# Mutating a minibinder against nickel-responsive regulator 1

The target is nickel-responsive regulator 1, or a domain of it: MTIVSVSIPEEMVDEMDTIQKSMGFSGRSELIRAALRGLIADNREKNGISGEVNALIVATHDQSNEEAVTRLKHSFEDIVKTHLHNKLSRRSCAELFLVQGDGSKITSMASAFQKDEGMRSVKLVIV

The starting binder is: SERRLLILAIVAIREMIQLFQEYLEEAEEELEEEGSEEVEEDIRSLRAKIRQYRRTLAIVIRKLRRLQ

Modelled complex:
Amino acid sequence: MTIVSVSIPEEMVDEMDTIQKSMGFSGRSELIRAALRGLIADNREKNGISGEVNALIVATHDQSNEEAVTRLKHSFEDIVKTHLHNKLSRRSCAELFLVQGDGSKITSMASAFQKDEGMRSVKLVIV
Amino acid sequence: SERRLLILAIVAIREMIQLFQEYLEEAEEELEEEGSEEVEEDIRSLRAKIRQYRRTLAIVIRKLRRLQ
């Protein structure tokens, strides 16, 4: 275990102590480690999205919204490796896209599906 | 690599099973409130898909283990 000394503004220390007590951390060190683990995880996720990536995009929609799915798929055809269509019920469909390519383009595709009014849900899973 | 493809398949199959289960729960609630032949058919279809995907998942997991 390595010891690191840091300078923290008094106001921030007061806020840390409040959070430590309310969330049940055993002390300042536990709280700081938890916060850093969260930030490290967030940073790794961001870095994993940049560059060559493999991901899944799962979108659910009304059966009547299939034209929008076709249009959106065409806009991102260069990253789509596989597309599977599943009927979930008499009214609902799920599209599963296996995508590979630039991480920023993959997040753009997920965002484009998410913004379409006929999509019920969109999930992006980085692999 | 083959290992990476099998991991991707496992993740995809698990995501679909979860989605089918969510829709199955909604359909089962609908059946209790106001059942219909259409709701009953949705339930049968979703249960069949879950069984199929679970079988496929088991096969893919075994293939992945054999690569180690």

All structures and binding outcomes here are predictions about the interface, untested by experiment.

## 1. E15K, L19H and K49E

The starting binder is the first incumbent, the best design so far. In its first helix, E15 forms a salt bridge with target K123 and L19 rests against target T60; in its second, K49 grazes target N86 and K87. Together, E15K, L19H and K49E are predicted to impair binding severely, and the incumbent stays.

The variant cannot be placed reliably on the target. Repulsion between K15 and target K123 is a plausible cause, though the three mutations cannot be judged separately.

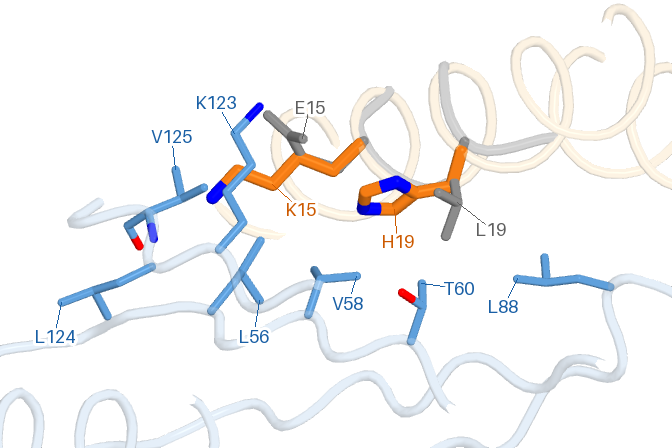
E15K and L19H on the earlier pose, with old side chains gray, new ones orange and target residues, including T60 and K123, blue. Dashes in these pictures mark polar contacts in a single prediction; the text follows the consensus of the predictions, so the two can differ.

## 2. T56A

T56A trims a second-helix threonine that has no lasting contact with the target. Computed binding is essentially unchanged, and threonine is retained.

Alanine makes no steady contact either, which probably explains the tolerance. Binder D42 gains a hydrogen bond to the backbone of target R90, without evident benefit.

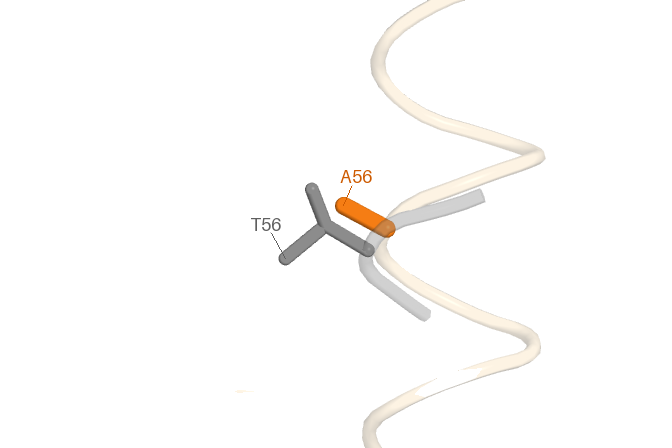
T56A, with no target residue near enough to be drawn.

## 3. R4E and L46F

R4E reverses a first-helix charge that has no regular partner on the target, while L46F enlarges a second-helix leucine lying against target L88. The variant is inferior by the score and is dropped.

No dependable binding geometry emerges. Phenylalanine may be too bulky beside target L88, but the charge reversal could also be responsible.

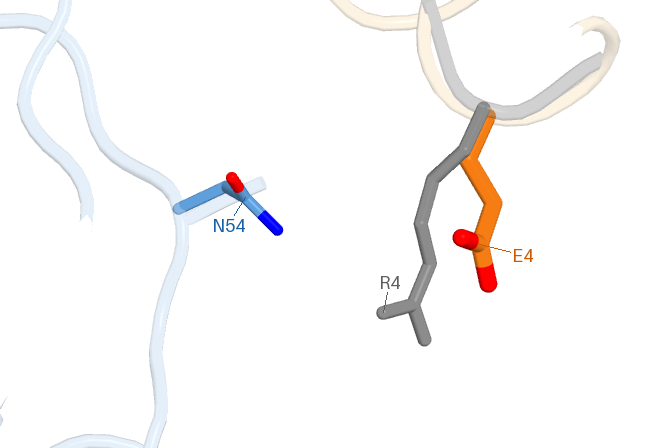
R4E near target N54, overlaid on the earlier pose.

## 4. L8I

Binder L8, in the first helix, touches target L98 and V127, and L8I moves its branch point closer to the backbone. This mutation is predicted to improve binding, so the variant becomes the incumbent.

Isoleucine meets the same target residues. Its shape may suit this hydrophobic patch better, although the contacts alone do not explain the gain.

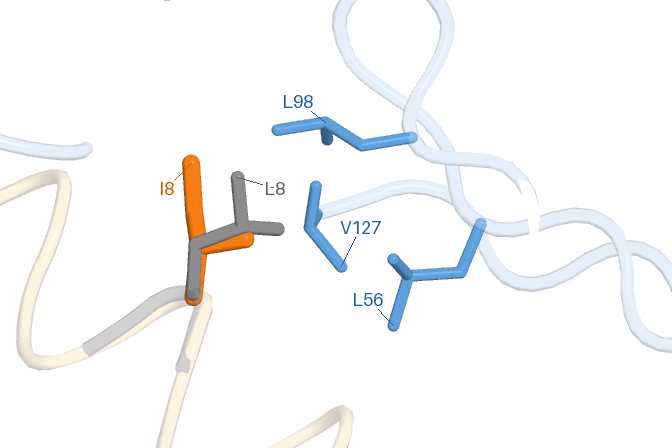
L8I beside target L56, L98 and V127, with the old binder overlaid on the new pose.

## 5. I8L, Q18R and Q21E

I8L, Q18R and Q21E all fall in the first helix, where I8 contacts target L98 and V127, Q18 brushes target K123, and Q21 has no steady partner. Computed binding goes down, and the incumbent stands.

The restored leucine keeps only target V127, and R18 brings a positive charge close to target K123. The reversion probably costs something, given variant 4, and repulsion may add to the loss.

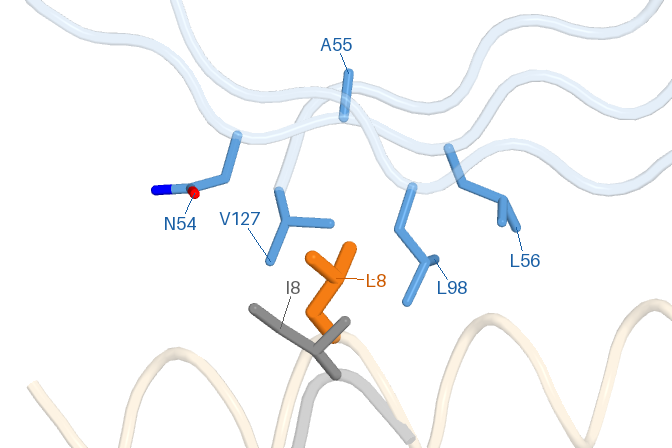
I8L among target N54, L56, L98 and V127.

## 6. E38N

E38N replaces a second-helix glutamate that leans on target R90 with a shorter, neutral residue. The predicted effect is negligible, and E38 stays.

Asparagine still reaches target R90, suggesting that a negative charge at this position is dispensable.

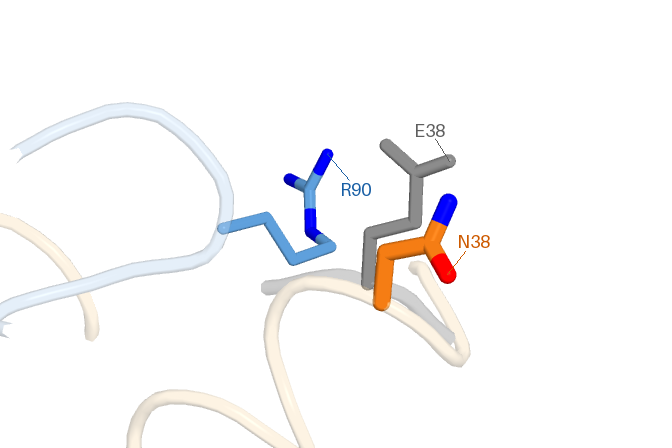
E38N next to target R90.

## 7. L19V and I61R

L19V shortens a first-helix residue touching target T60 and L88, and I61R puts a charge where the second helix meets target G24. The pair is favored by the calculation, and both mutations are carried forward.

V19 retains target L88, while R61 has no persistent contact. Elsewhere, binder E15 gains packing against target V125 and binder Y23 against target T60, although binder I8 loses target L98 and binder D42 loses its salt bridge to target R90. The smaller valine may let the helix settle differently on the target's strands, but neither mutation is tested alone.

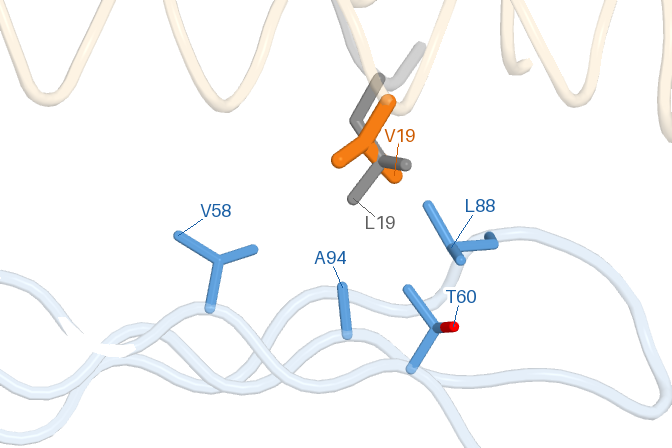
L19V among target V58, T60, L88 and A94.

## 8. Y23E

Binder Y23 lies against target T60, L88 and S92, and Y23E exchanges this first-helix ring for an acid. The calculation shows no real preference, so tyrosine remains.

Glutamate keeps target L88, hydrogen-bonds to target S92 and forms a salt bridge with target R120, while binder V19 picks up target T60. These interactions seem to compensate for the lost aromatic packing.

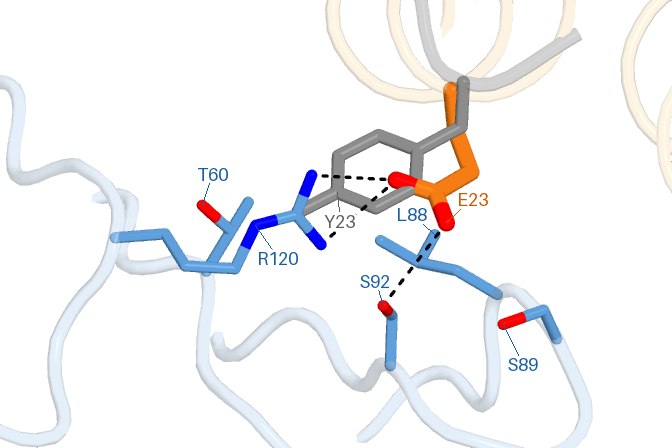
Y23E with target T60, L88, S92 and R120.

## 9. K49L and T56A

In the second helix, K49L removes the charge of a lysine that skims target N86 and K87, and T56A alters a residue without steady contact. The predicted effect is negative, and neither is kept.

Leucine touches the same pair just as lightly, and binder V11 loses contact with target V127. Since T56A was neutral in an earlier background, K49L is the likelier cause, perhaps because leucine cannot hydrogen-bond in these polar surroundings.

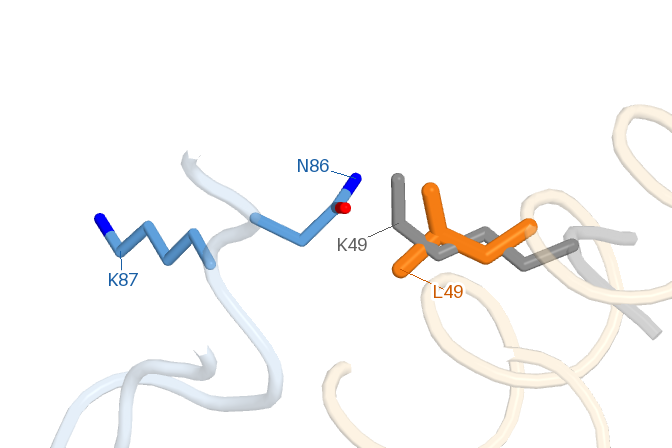
K49L beside target N86 and K87.

## 10. V19E, D42E and L46Y

This variant combines V19E, D42E and L46Y. Binder V19 and L46 both contact target L88, while D42, in the second helix, touches target S89 and hydrogen-bonds to the backbone of target R90. Computed binding goes down sharply, leaving the incumbent in place.

The model finds no convincing placement. A charge and a large, partly polar ring may be poor neighbors for target L88, and the longer acid at position 42 may misalign the hydrogen bond.

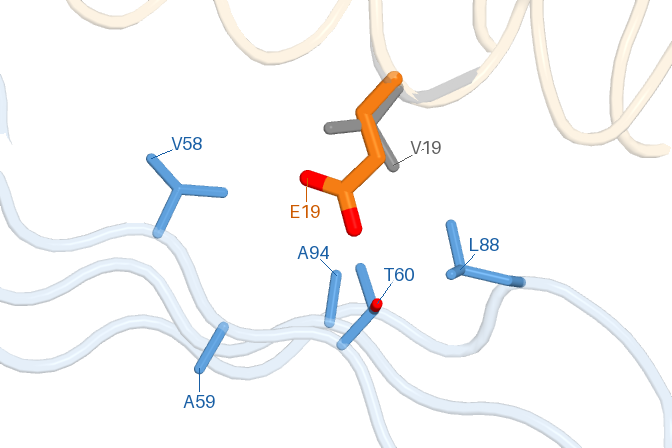
V19E overlaid on the earlier pose, near target V58, T60, L88 and A94.

## 11. V11Y and E15W

V11Y and E15W place aromatic rings on successive turns of the first helix. V11 sits against target L56 and V127, and E15 contacts target V125 and pairs with target K123. The variant is strongly disfavored by the calculation and is discarded.

Its position on the target is uncertain. The rings probably need more room than the strands allow, and tryptophan cannot replace the salt bridge.

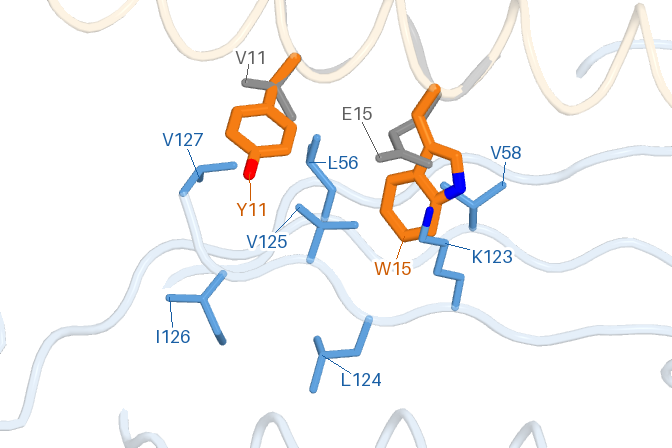
V11Y and E15W overlaid on the earlier pose, facing target L56, K123, V125 and V127.

## 12. R4K and V11L

In the incumbent, R4 hydrogen-bonds to the backbone of target V127, and V11 touches target L56 and V127. R4K preserves the charge and V11L the hydrophobic character. The combination is predicted to impair binding and is not adopted.

K4 loses the hydrogen bond and only grazes target N54. L11 keeps target V127 but leaves target L56, while binder I8 regains target L98. Either loss could matter, which suggests that shape counts here as well as chemical class.

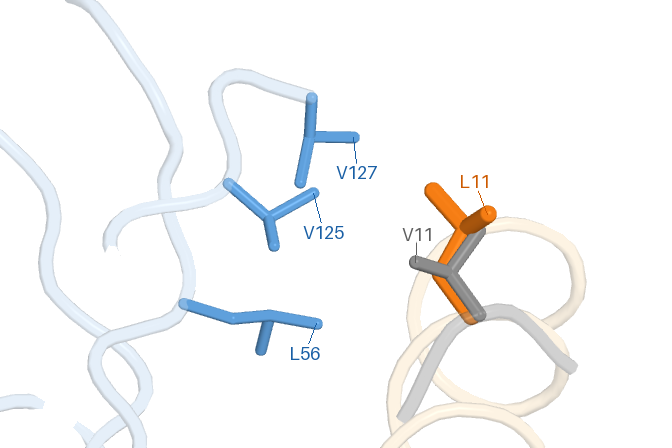
V11L with target L56, V125 and V127.

## 13. R4H and E15D

R4H replaces the arginine bonded to the backbone of target V127, and E15D shortens the acid that reaches target K123 and V125. By the score this variant is far inferior, and the incumbent holds.

No trustworthy pose is available to inspect. Aspartate may fall short of target K123, and histidine lacks arginine's reach and is usually uncharged, so both polar anchors may be lost at once.

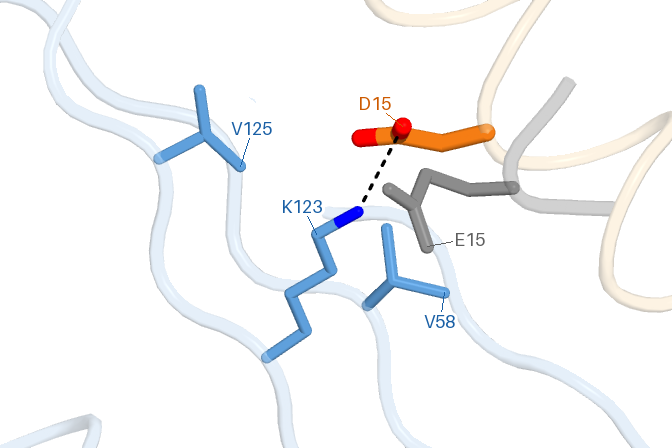
E15D near target V58, K123 and V125.

## 14. Y23I

Y23I substitutes a branched aliphatic side chain for the ring that contacts target T60, L88 and S92. Computed binding goes down, and tyrosine is retained.

Isoleucine keeps target L88 and S92 but misses T60, and the binder shifts. Binder V19 trades target L88 for T60, and binder D42 recovers its salt bridge to target R90. Because glutamate was tolerated, the likely problem is that isoleucine supplies neither the ring's broad surface nor compensating polar bonds.

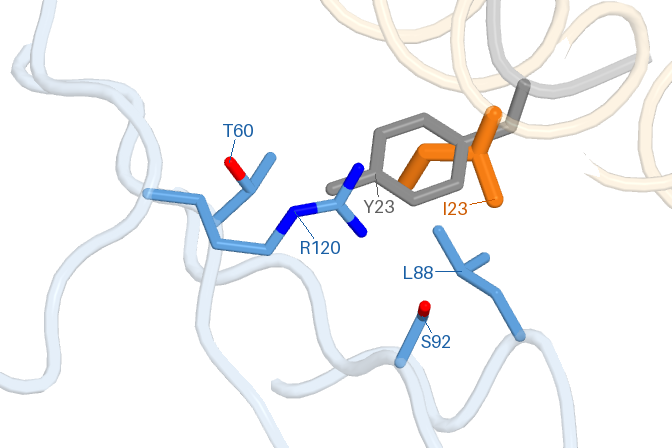
Y23I among target T60, L88, S92 and R120.

## 15. L31Q

L31Q puts a polar residue late in the first helix, where leucine has no regular contact with the target. Predicted binding holds about level, and the incumbent is unchanged.

Glutamine also stays out of the interface, which is probably why the exchange matters little.

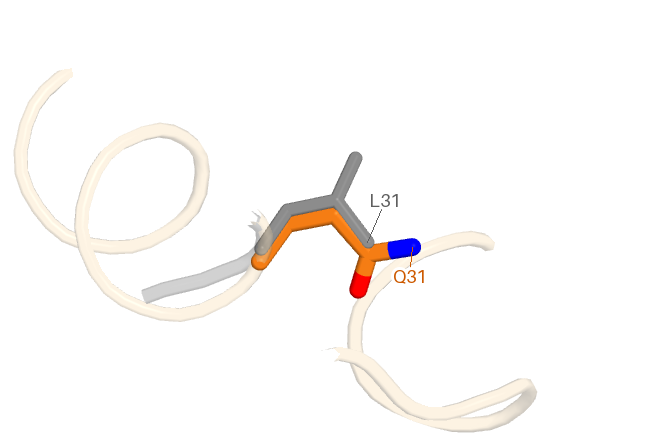
L31Q with the old binder overlaid on the new pose and no target residue within drawing range.

## 16. A27S, E32A and K49L

A27S and E32A alter first-helix residues without steady target contacts, and K49L replaces the lysine that lightly touches target N86 and K87. The calculation disfavors the variant, and it is set aside.

The contacts are essentially the same and offer no explanation. K49L is shared with variant 9, which strengthens the suspicion against it without isolating its effect.

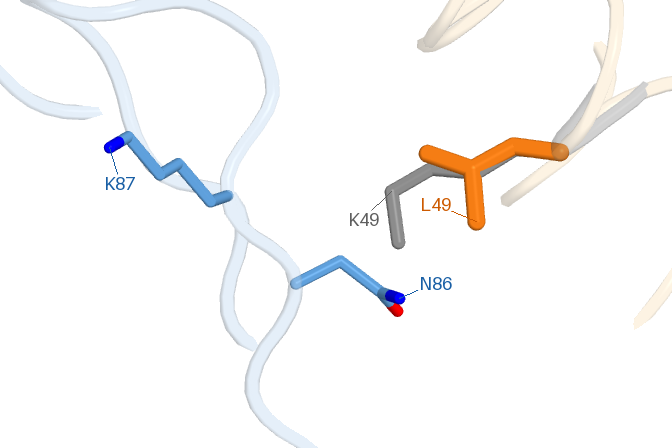
K49L near target N86 and K87, with the old binder overlaid on the new pose.

## 17. A12V and K49Q

A12V enlarges a first-helix alanine nestled against target L56 and L96, while K49Q places a neutral amide where lysine brushes target N86 and K87. The predicted effect is strongly negative, and both mutations are rejected.

V12 keeps alanine's partners, and Q49 hydrogen-bonds to target N86. Binder E15 gains target L56, and binder Q18 a hydrogen bond to target K123. However, binder I8, V11 and L46 lose their packing against target V127, L56 and L88, respectively. Valine may act as a wedge that loosens these hydrophobic contacts, though K49Q could contribute.

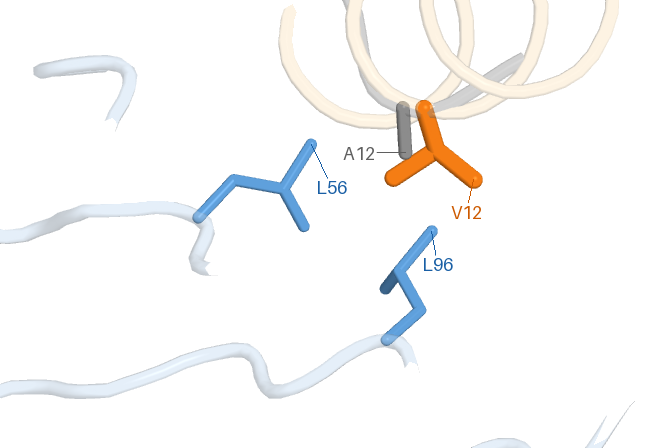
A12V against target L56 and L96.

## 18. I17L, I59S and R66A

I17L in the first helix, with I59S and R66A in the second, changes residues that have no lasting contact with the target. Computed binding goes up, and the variant becomes the incumbent.

None of the new side chains engages the target steadily, but binder K49 now hydrogen-bonds to target N86. An indirect adjustment of the helices is possible, and no single mutation can be credited.

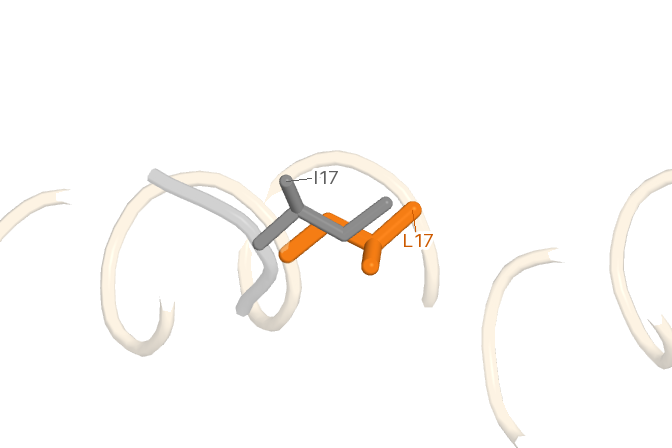
I17L, with no target residue close enough to appear.

## The resulting design and what the predictions favor

The best design overall is variant 18, which carries L8I, I17L, L19V, I59S, I61R and R66A. It is far superior to the starting binder by the score, and its interface is predicted with confidence.

Its sequence is: SERRLLIIAIVAIREMLQVFQEYLEEAEEELEEEGSEEVEEDIRSLRAKIRQYRRTLASVRRKLRALQ

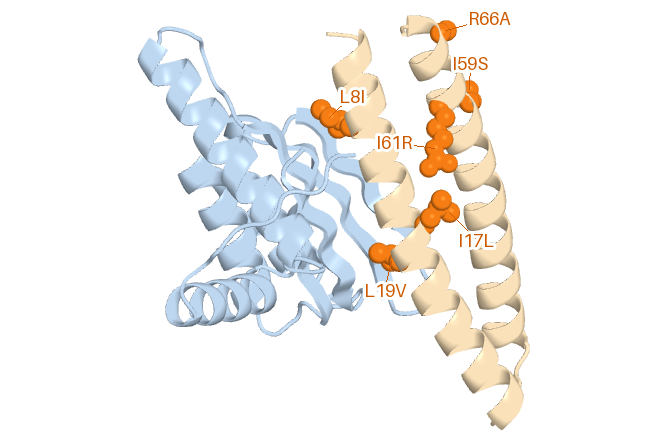
The final complex, with the target pale blue, the binder pale orange and side chains that differ from the start as orange spheres.

The predictions favor a first helix that lays compact hydrophobic side chains on the target. Binder I8, V11 and A12 cover the patch formed by target L56, L96 and V127, and isoleucine at position 8 is the only gain traced to a single mutation. Binder M16 spans target N86 and L96, while binder V19, F20 and Y23 join L46 from the second helix around target L88. Position 23 accepts either tyrosine or a glutamate that makes polar bonds, whereas isoleucine does less well.

Polar contacts border this modelled core. Binder R4 bonds to the backbone of target V127, and binder E15 pairs with target K123. Binder E38 and D42 pair with target R90, although asparagine serves about equally at 38, and binder K49 and Y53 hydrogen-bond to target N86.

The calculations disfavor variants that add bulk at binder positions 11, 12 or 46, put histidine or glutamate at 19, or replace R4, E15 or K49. These warnings all come from combined mutations, so each is provisional. Overall, the predictions favor a close-fitting hydrophobic face, edged by polar side chains long enough to reach their partners.